Mutating a minibinder against a DUF488 domain-containing protein

The target was a DUF488 domain-containing protein with this sequence: MNIKLKRTYDAPEANDGYRVLVDRLWPRGIKKENLHADEWAKTIAPTTECRKTFNHDPERFDSFVSTYTAELNSNPDAETFVEQLKKLDLTTVTLLFSDKDTKYNNAVVLKKWLESKLK

The starting design was a 64-residue minibinder: PPRELTEEEWDEYYDLYEELEDAMGEAEVEALMAERLAAAGIDENDENYIYVSYYILREIKAAQ

A model of the two together, with the target as the first chain:
């Protein structure tokens, strides 16, 4: 399975495959009909406390990785999401995120976690 | 009435989530939002989902 990352504000592409919004809150200014998400996995997004502690600060990213990974490991909805992806037999999954920082964000952490679970 | 949020309403939408989650916790806010949206007949696929969510958040805040 190939896991791609894409900002919610970038254009959908045919090779995106199964498109999943992985933020807890809806992206500013995007109509439901225009996001083209197949699923909104808001229950596996970082908790508000985890997100606030990180506060989009690259210097806190290592700490954020540890905390969010622990949240994913203990979240039944994250386990269910992994099982769902396996059953769908998908070639490509695209994780949609709104953060302007394409390097230090929640989707980067979730991708790595999913790759560890899907092997 | 169904419409898109203005820039100021988007600012308030995110601020209300933060304020309410600080006051009552994320789990309680999510449960209350889910309950209120269901009572209104609004699910995630409804084109009015965001607009109705915004007004529910304002109602919850006003009740505090």
């Amino acid at each position: 399975m190939n896991i791609k990352l894409k900002r919610t504000y970038d254009a959908p592409e045919a090779n995106d495959g199964y498109r999943v919004l992985v933020d807890r809150l809806w992206p500013r200014g995007i109509k439901k009909e225009n996001l083209h998400a197949d699923e909104w996995a808001k229950t596996i997004a970082p908790t508000t406390e985890c997100r606030k502690t990180f506060n989009h600060d690259p210097e806190r990213f290592d700490s954020f990785v540890s905390t969010y990974t622990a949240e994913l490991n203990s979240n039944p909805d994250a386990e269910t999401f992994v099982e769902q992806l396996k059953k769908l037999d998908l070639t490509t999954v695209t994780l949609l995120f709104s953060d302007k920082d394409t390097k230090y964000n929640n989707a980067v952490v979730l991708k790595k976690w999913l790759e560890s679970k899907l092997k | 009435p169904p419409r898109e949020l203005t820039e100021e309403e988007w600012d308030e939408y995110y601020d209300l989530y933060e304020e309410l989650e600080d006051a009552m916790g994320e789990a309680e806010v999510e449960a209350l939002m889910a309950e209120r949206l269901a009572a209104a007949g609004i699910d995630e696929n409804d084109e009015n989902y965001i607009y109705v969510s915004y007004y529910i958040l304002r109602e919850i805040k006003a009740a505090q």

All structures and outcomes here came from prediction rather than measurement, and real binding may differ.

The first variant paired D11→E with E21→Y in the binder's first helix, and it underperformed the starting design badly in silico. D11 had formed a salt bridge with target R28, which the longer glutamate only grazed. E21 had bridged to target R24 and hydrogen-bonded to T48; tyrosine gave up both to lie against target T48 and E49. Either mutation could have caused the drop.

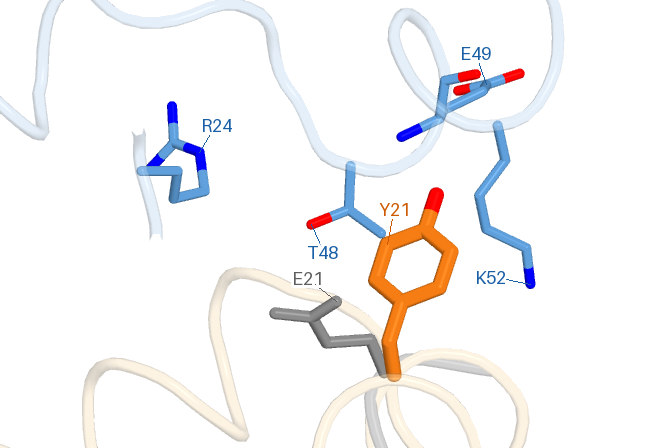
E21→Y near target R24, T48, E49 and K52, with the old side chain gray, the new one orange and target residues blue. Throughout, dashed lines are the polar contacts of just the one model drawn; the text counts only contacts that most of the models share.

W10→Y and I50→E together were strongly disfavored by the calculation. Binder W10, in the first helix, had rested on target loop residues P27, R28 and G29, while I50, in the third, had rested on neighboring target W26. With a smaller ring at one site and a charge at the other, the model could no longer place the binder reliably.

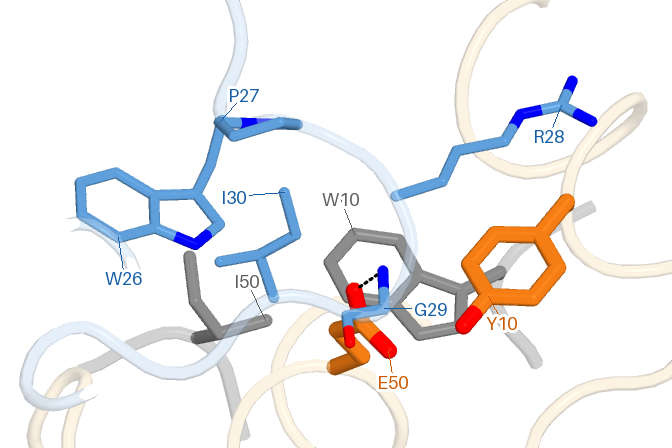
W10→Y and I50→E beside target W26, P27, R28, G29 and I30.

Next came E4→Q with E18→K, which was predicted to impair binding severely. Binder E4, in the opening loop, had paired with target K31, and E18, in the first helix, with target K52. Neutralizing one acid and reversing the other probably spoiled the charge match with these lysines, although the resulting structure was too uncertain to show it.

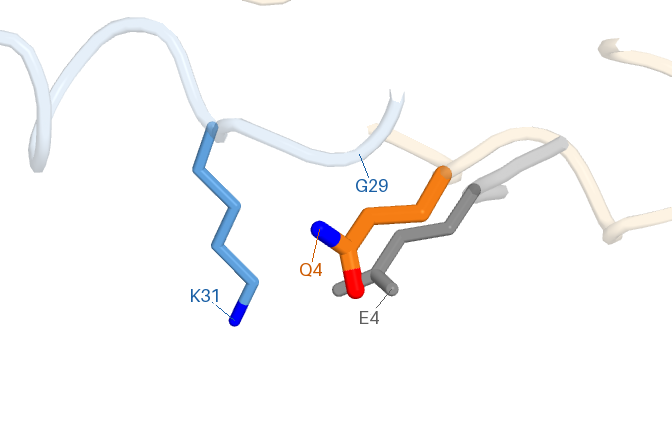
E4→Q near target G29 and K31.

The variant carrying E18→I and E30→L was far inferior by the score. Isoleucine lost the salt bridge to target K52 and found no stable partner. In the binder's second helix, leucine merely brushed target R24, where E30 had made a salt bridge. Binder E7 also let go of target R28. Hydrocarbon side chains seemed poor substitutes for acids facing these positive charges.

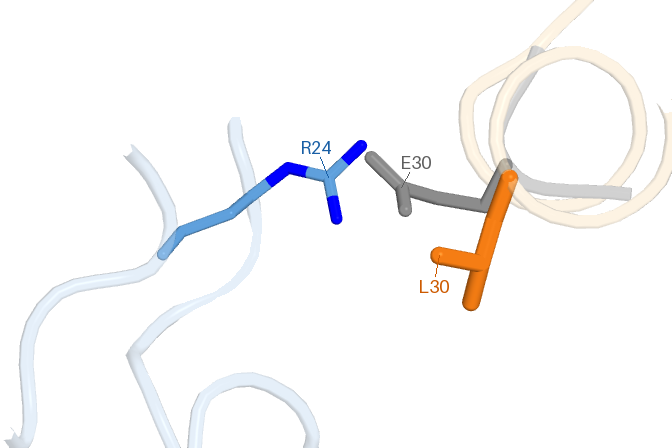
E30→L near target R24.

Combining D11→K with Y17→W, both in the first helix, underperformed by a wide margin in silico. Tryptophan lay on target L25 much as tyrosine had. Lysine, however, brought a positive charge toward target R28, and the salt bridges to that arginine from binder positions 11 and 7 both disappeared. Repulsion was a plausible cause, though the larger ring may have contributed.

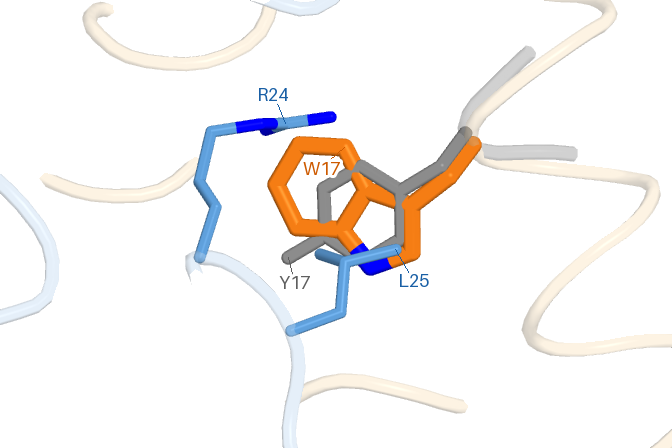
Y17→W beside target R24 and L25.

The calculation heavily disfavored the single mutation E44→L. In the loop before the binder's third helix, E44 had leaned on target W40 and hydrogen-bonded through its backbone to target K32. Leucine could in principle do both, so those contacts did not explain why this variant lacked a dependable binding pose.

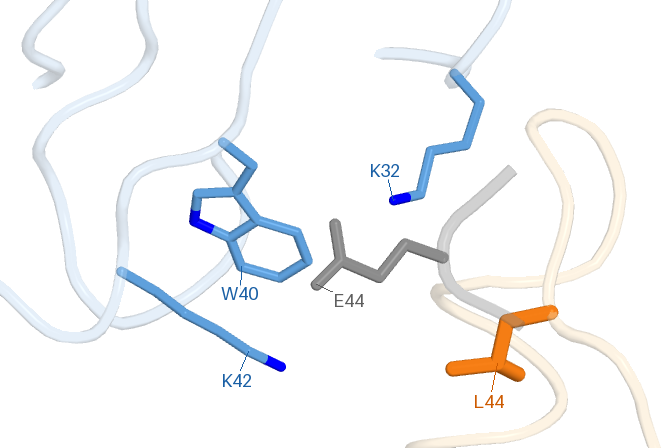
E44→L near target K32, W40 and K42, with the variant laid onto the earlier design's pose.

W10→S, also made alone, was predicted to impair binding greatly, and it left the binder's position unresolved. Serine has little to offer in place of the broad indole ring that had covered target P27, R28 and G29. This isolated result suggested that binder W10 was an anchor on that loop.

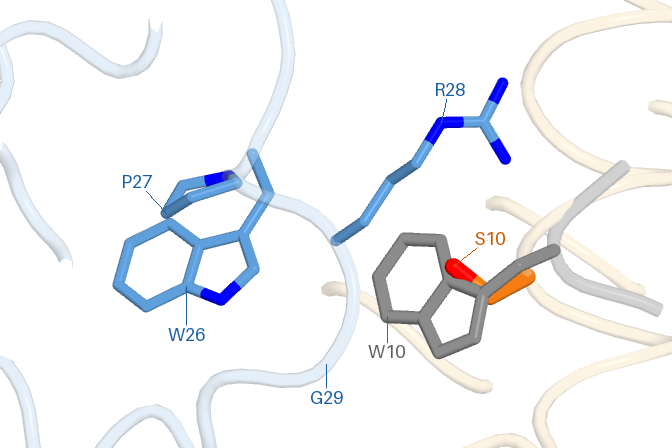
W10→S beside target W26, P27, R28 and G29.

N48→Y, in the binder's third helix, outperformed the starting design in silico and became the current lead. Neither asparagine nor tyrosine made a consistent contact with the target, so the interface offered no explanation. An effect on the binder's own fold was possible.

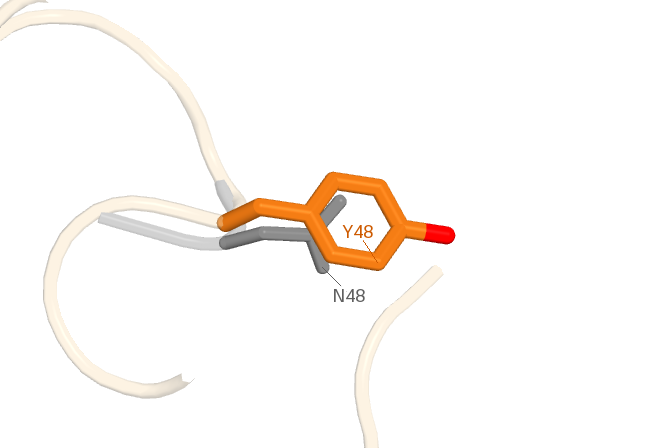
N48→Y, with no target residue close enough to be drawn.

On that background, E21→A with D46→S was superior by the score, and both mutations entered the current lead. Alanine surrendered the salt bridge to target R24 and the hydrogen bond to T48, and simply sat against T48. Binder loop position 46 hardly reached target K32 either way. Nearby, binder Y17 gained contact with target R24 and binder E26 with T48, while binder E18 switched from target K52 to R51 and binder E30 lost its bridge to R24. A small residue at 21 may have let its neighbors settle closer, but the mutations were not tested separately.

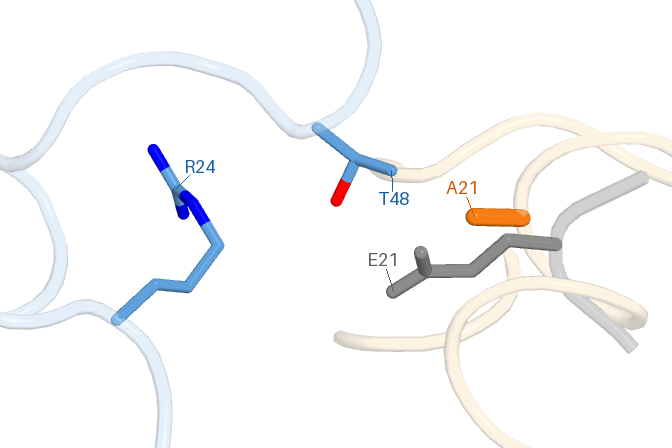
E21→A near target R24 and T48.

I50→D fell far below the current lead in silico. Isoleucine had packed against target W26, whereas aspartate held no lasting contact, and binder W10 slipped off target P27 as well. A short, charged side chain is a poor partner for an aromatic face, which would also fit the earlier variant containing glutamate here.

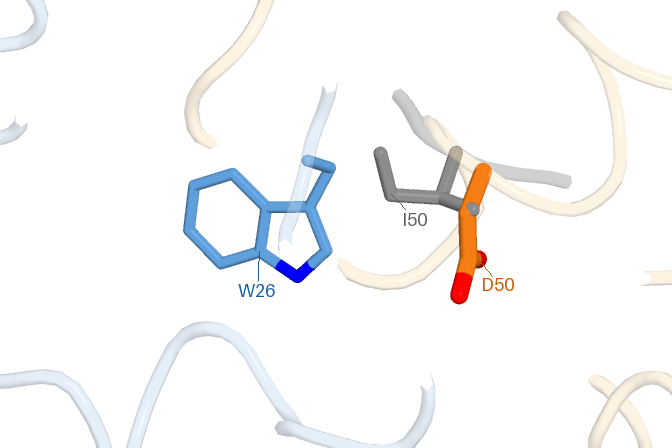
I50→D near target W26.

Reversing a charge with E26→K was sharply disfavored by the calculation, and no credible docked arrangement emerged. From the second helix, binder E26 had formed a salt bridge with target R24 and hydrogen-bonded to both the backbone and the side chain of target T48. Lysine could not accept those hydrogen bonds and was probably repelled by the arginine.

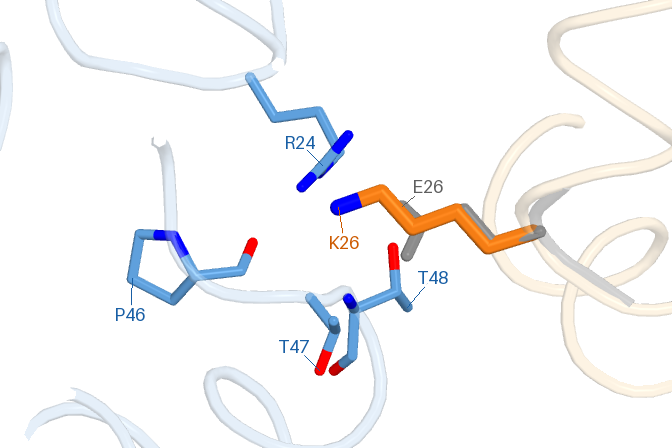
E26→K near target R24, P46, T47 and T48, with the variant laid onto the earlier design's pose.

The pair W10→Q and Y14→E was predicted to impair binding substantially. Binder Y14, in the first helix, had lain against target L25 and R28 and hydrogen-bonded to the backbone of W26 and R28. Glutamate kept the L25 contact and bridged to R28, but lost those backbone bonds. Glutamine reached the target W26 backbone and touched R28, yet left P27 and G29 uncovered. Binder E4 also lost its bridge to target K31. The new polar contacts apparently could not replace the fit of the aromatic rings.

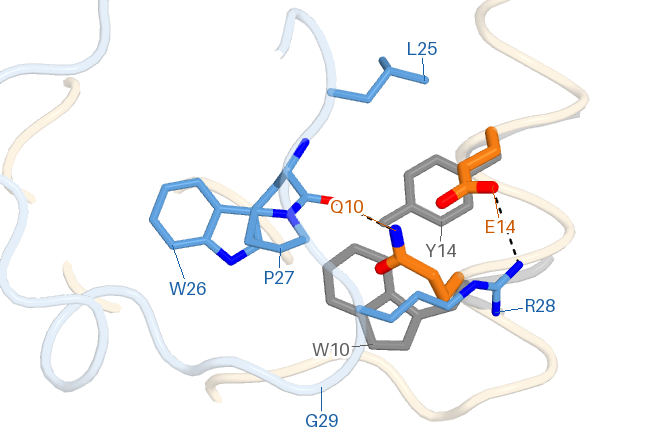
Y14→E and W10→Q along target L25, W26, P27, R28 and G29.

With Y13→R and Y17→L in the first helix, the variant was much inferior by the score. Binder Y13 had only skimmed target L25, and arginine found no regular partner. Y17 had packed against both target R24 and L25, while leucine scarcely reached L25. That lost packing was the more visible cost, although an arginine near this basic loop might also have hurt.

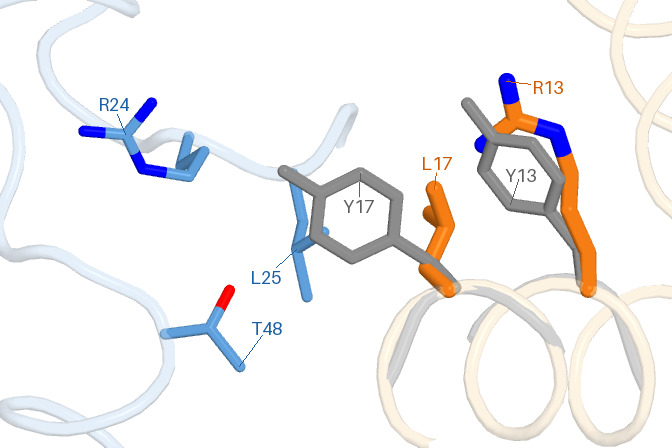
Y17→L and Y13→R near target R24, L25 and T48.

A21→Q together with N45→F underperformed the current lead markedly in silico. Glutamine restored a hydrogen bond to target T48, and phenylalanine in the binder's loop packed against target K32, which asparagine had hardly met. However, binder Y17 lost contact with target R24, and binder E18 moved from target R51 back to K52. The result fitted a preference for a small residue at 21, without ruling out harm from the phenylalanine.

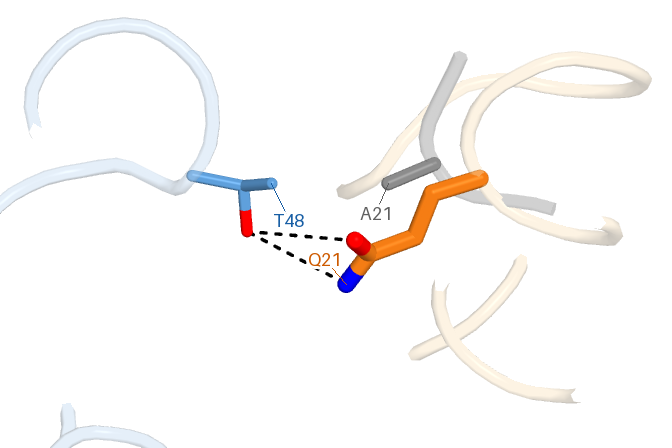
A21→Q beside target T48.

The calculation was about neutral on E4→D with E47→K, both in binder loops, and neither was kept. The shorter aspartate lost the salt bridge to target K31, and position 47 stayed at the fringe, with lysine just grazing target K32 and E33. The K31 bridge thus looked dispensable, unless the mutations offset each other. In hindsight, this made E18→K the likelier cause of the earlier drop with E4→Q.

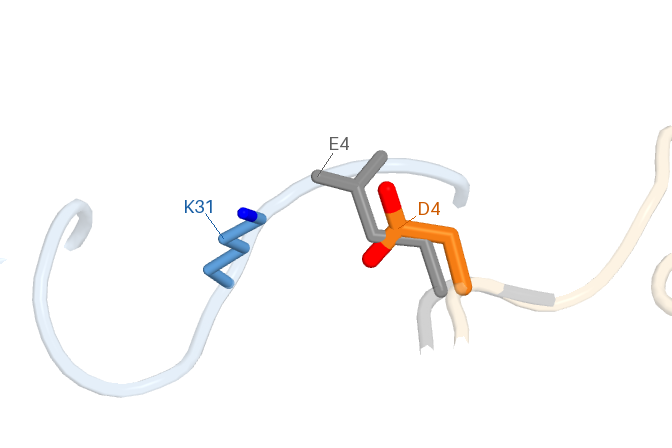
E4→D near target K31.

E28→A, in the binder's second helix, performed about level with the current lead in silico and was not carried forward. Neither side chain engaged the target consistently, so this acid appeared to contribute little to the interface.

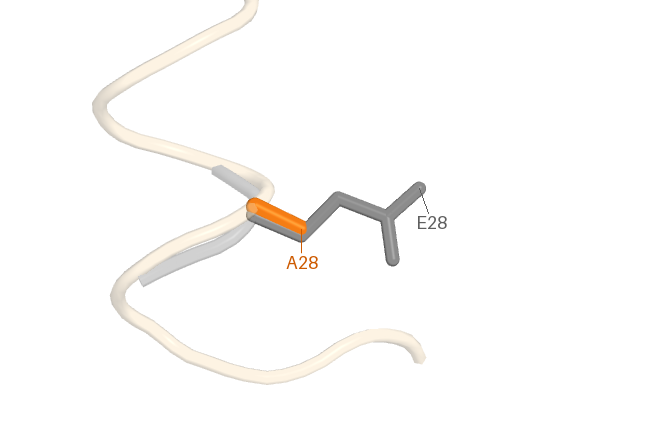
E28→A, with no target residue near enough to be shown.

E26→T combined with E44→L was predicted to improve binding, and this variant became the current lead. Threonine gave up the salt bridge to target R24 but still packed against it, touched T47, kept the hydrogen bond to the T48 backbone and added hydrogen bonds to target E49. Binder E30 regained its bridge to R24, perhaps making up for the lost charge, and binder D22 packed against target K52.

Leucine at 44 kept the backbone bond to target K32 and the contact with W40, and also reached target K42. The same mutation had fared very poorly alone in the starting design, so its effect seemed to depend on context. Because the background had changed too, the gain could not be assigned to either mutation.

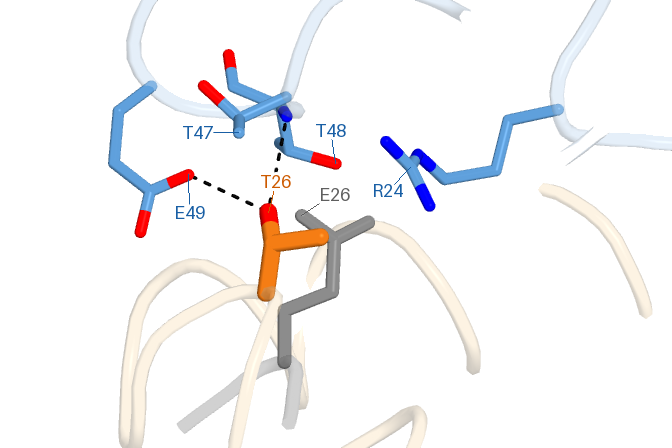
E26→T beside target R24, T47, T48 and E49.

L44→I made no appreciable difference by the score, and leucine stayed. Isoleucine preserved the backbone hydrogen bond to target K32 and the packing on W40 and K42, suggesting that either branched hydrophobic side chain suited this setting.

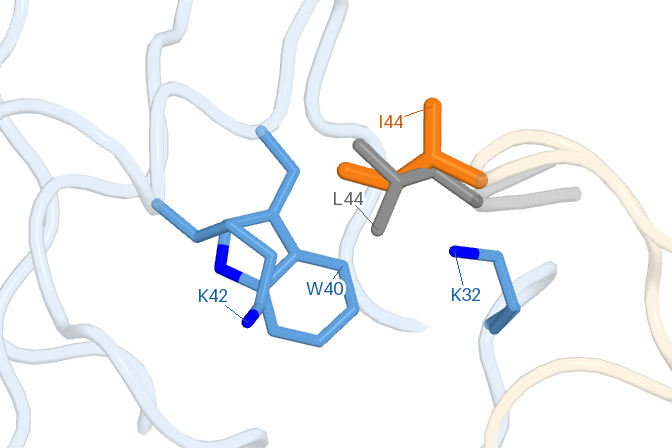
L44→I near target K32, W40 and K42.

The best design overall carried E21→A, E26→T, E44→L, D46→S and N48→Y. It far outperformed the starting design in silico, with a confidently predicted interface, and had this sequence: PPRELTEEEWDEYYDLYEELADAMGTAEVEALMAERLAAAGIDLNSEYYIYVSYYILREIKAAQ

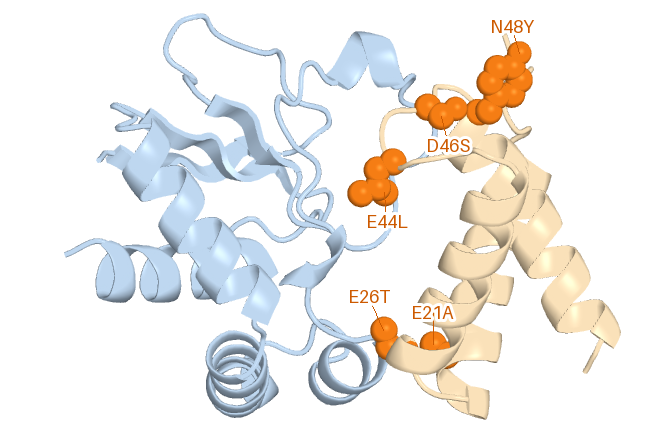
The whole final complex, with the target pale blue, the binder pale orange and the side chains that differ from the start as orange spheres.

Taken together, the predictions favored a binder that covered the target loop from R24 to G29 with aromatic and hydrophobic side chains. Binder W10 lay over target P27 to G29, Y14 bonded to the loop's backbone, Y17 packed on R24 and L25, and I50 met W26 and, with Y49, W40. The cases for tryptophan at 10 and a hydrophobic residue at 50 were the clearest, since single mutations tested them.

Around that core, the favored design placed acids opposite basic residues: binder D11 at target R28, E18 and D22 at K52, and E30 at R24 and K42. Near target T48, it used a small alanine at 21 and a hydrogen-bonding threonine at 26. Leucine or isoleucine served at 44 in that context, and tyrosine at 48 was favored for reasons the contacts did not reveal.

The predictions argued against serine at binder position 10, an acid at 50 and lysine at 26. Less directly, from paired mutations, they discouraged lysine at 11 or 18, bulk at 21, losing the rings at 14 and 17, and hydrophobic replacements for the acids at 18 and 30. Extra salt bridges were not favored for their own sake, since both improvements at the interface traded one away while neighboring residues gained packing.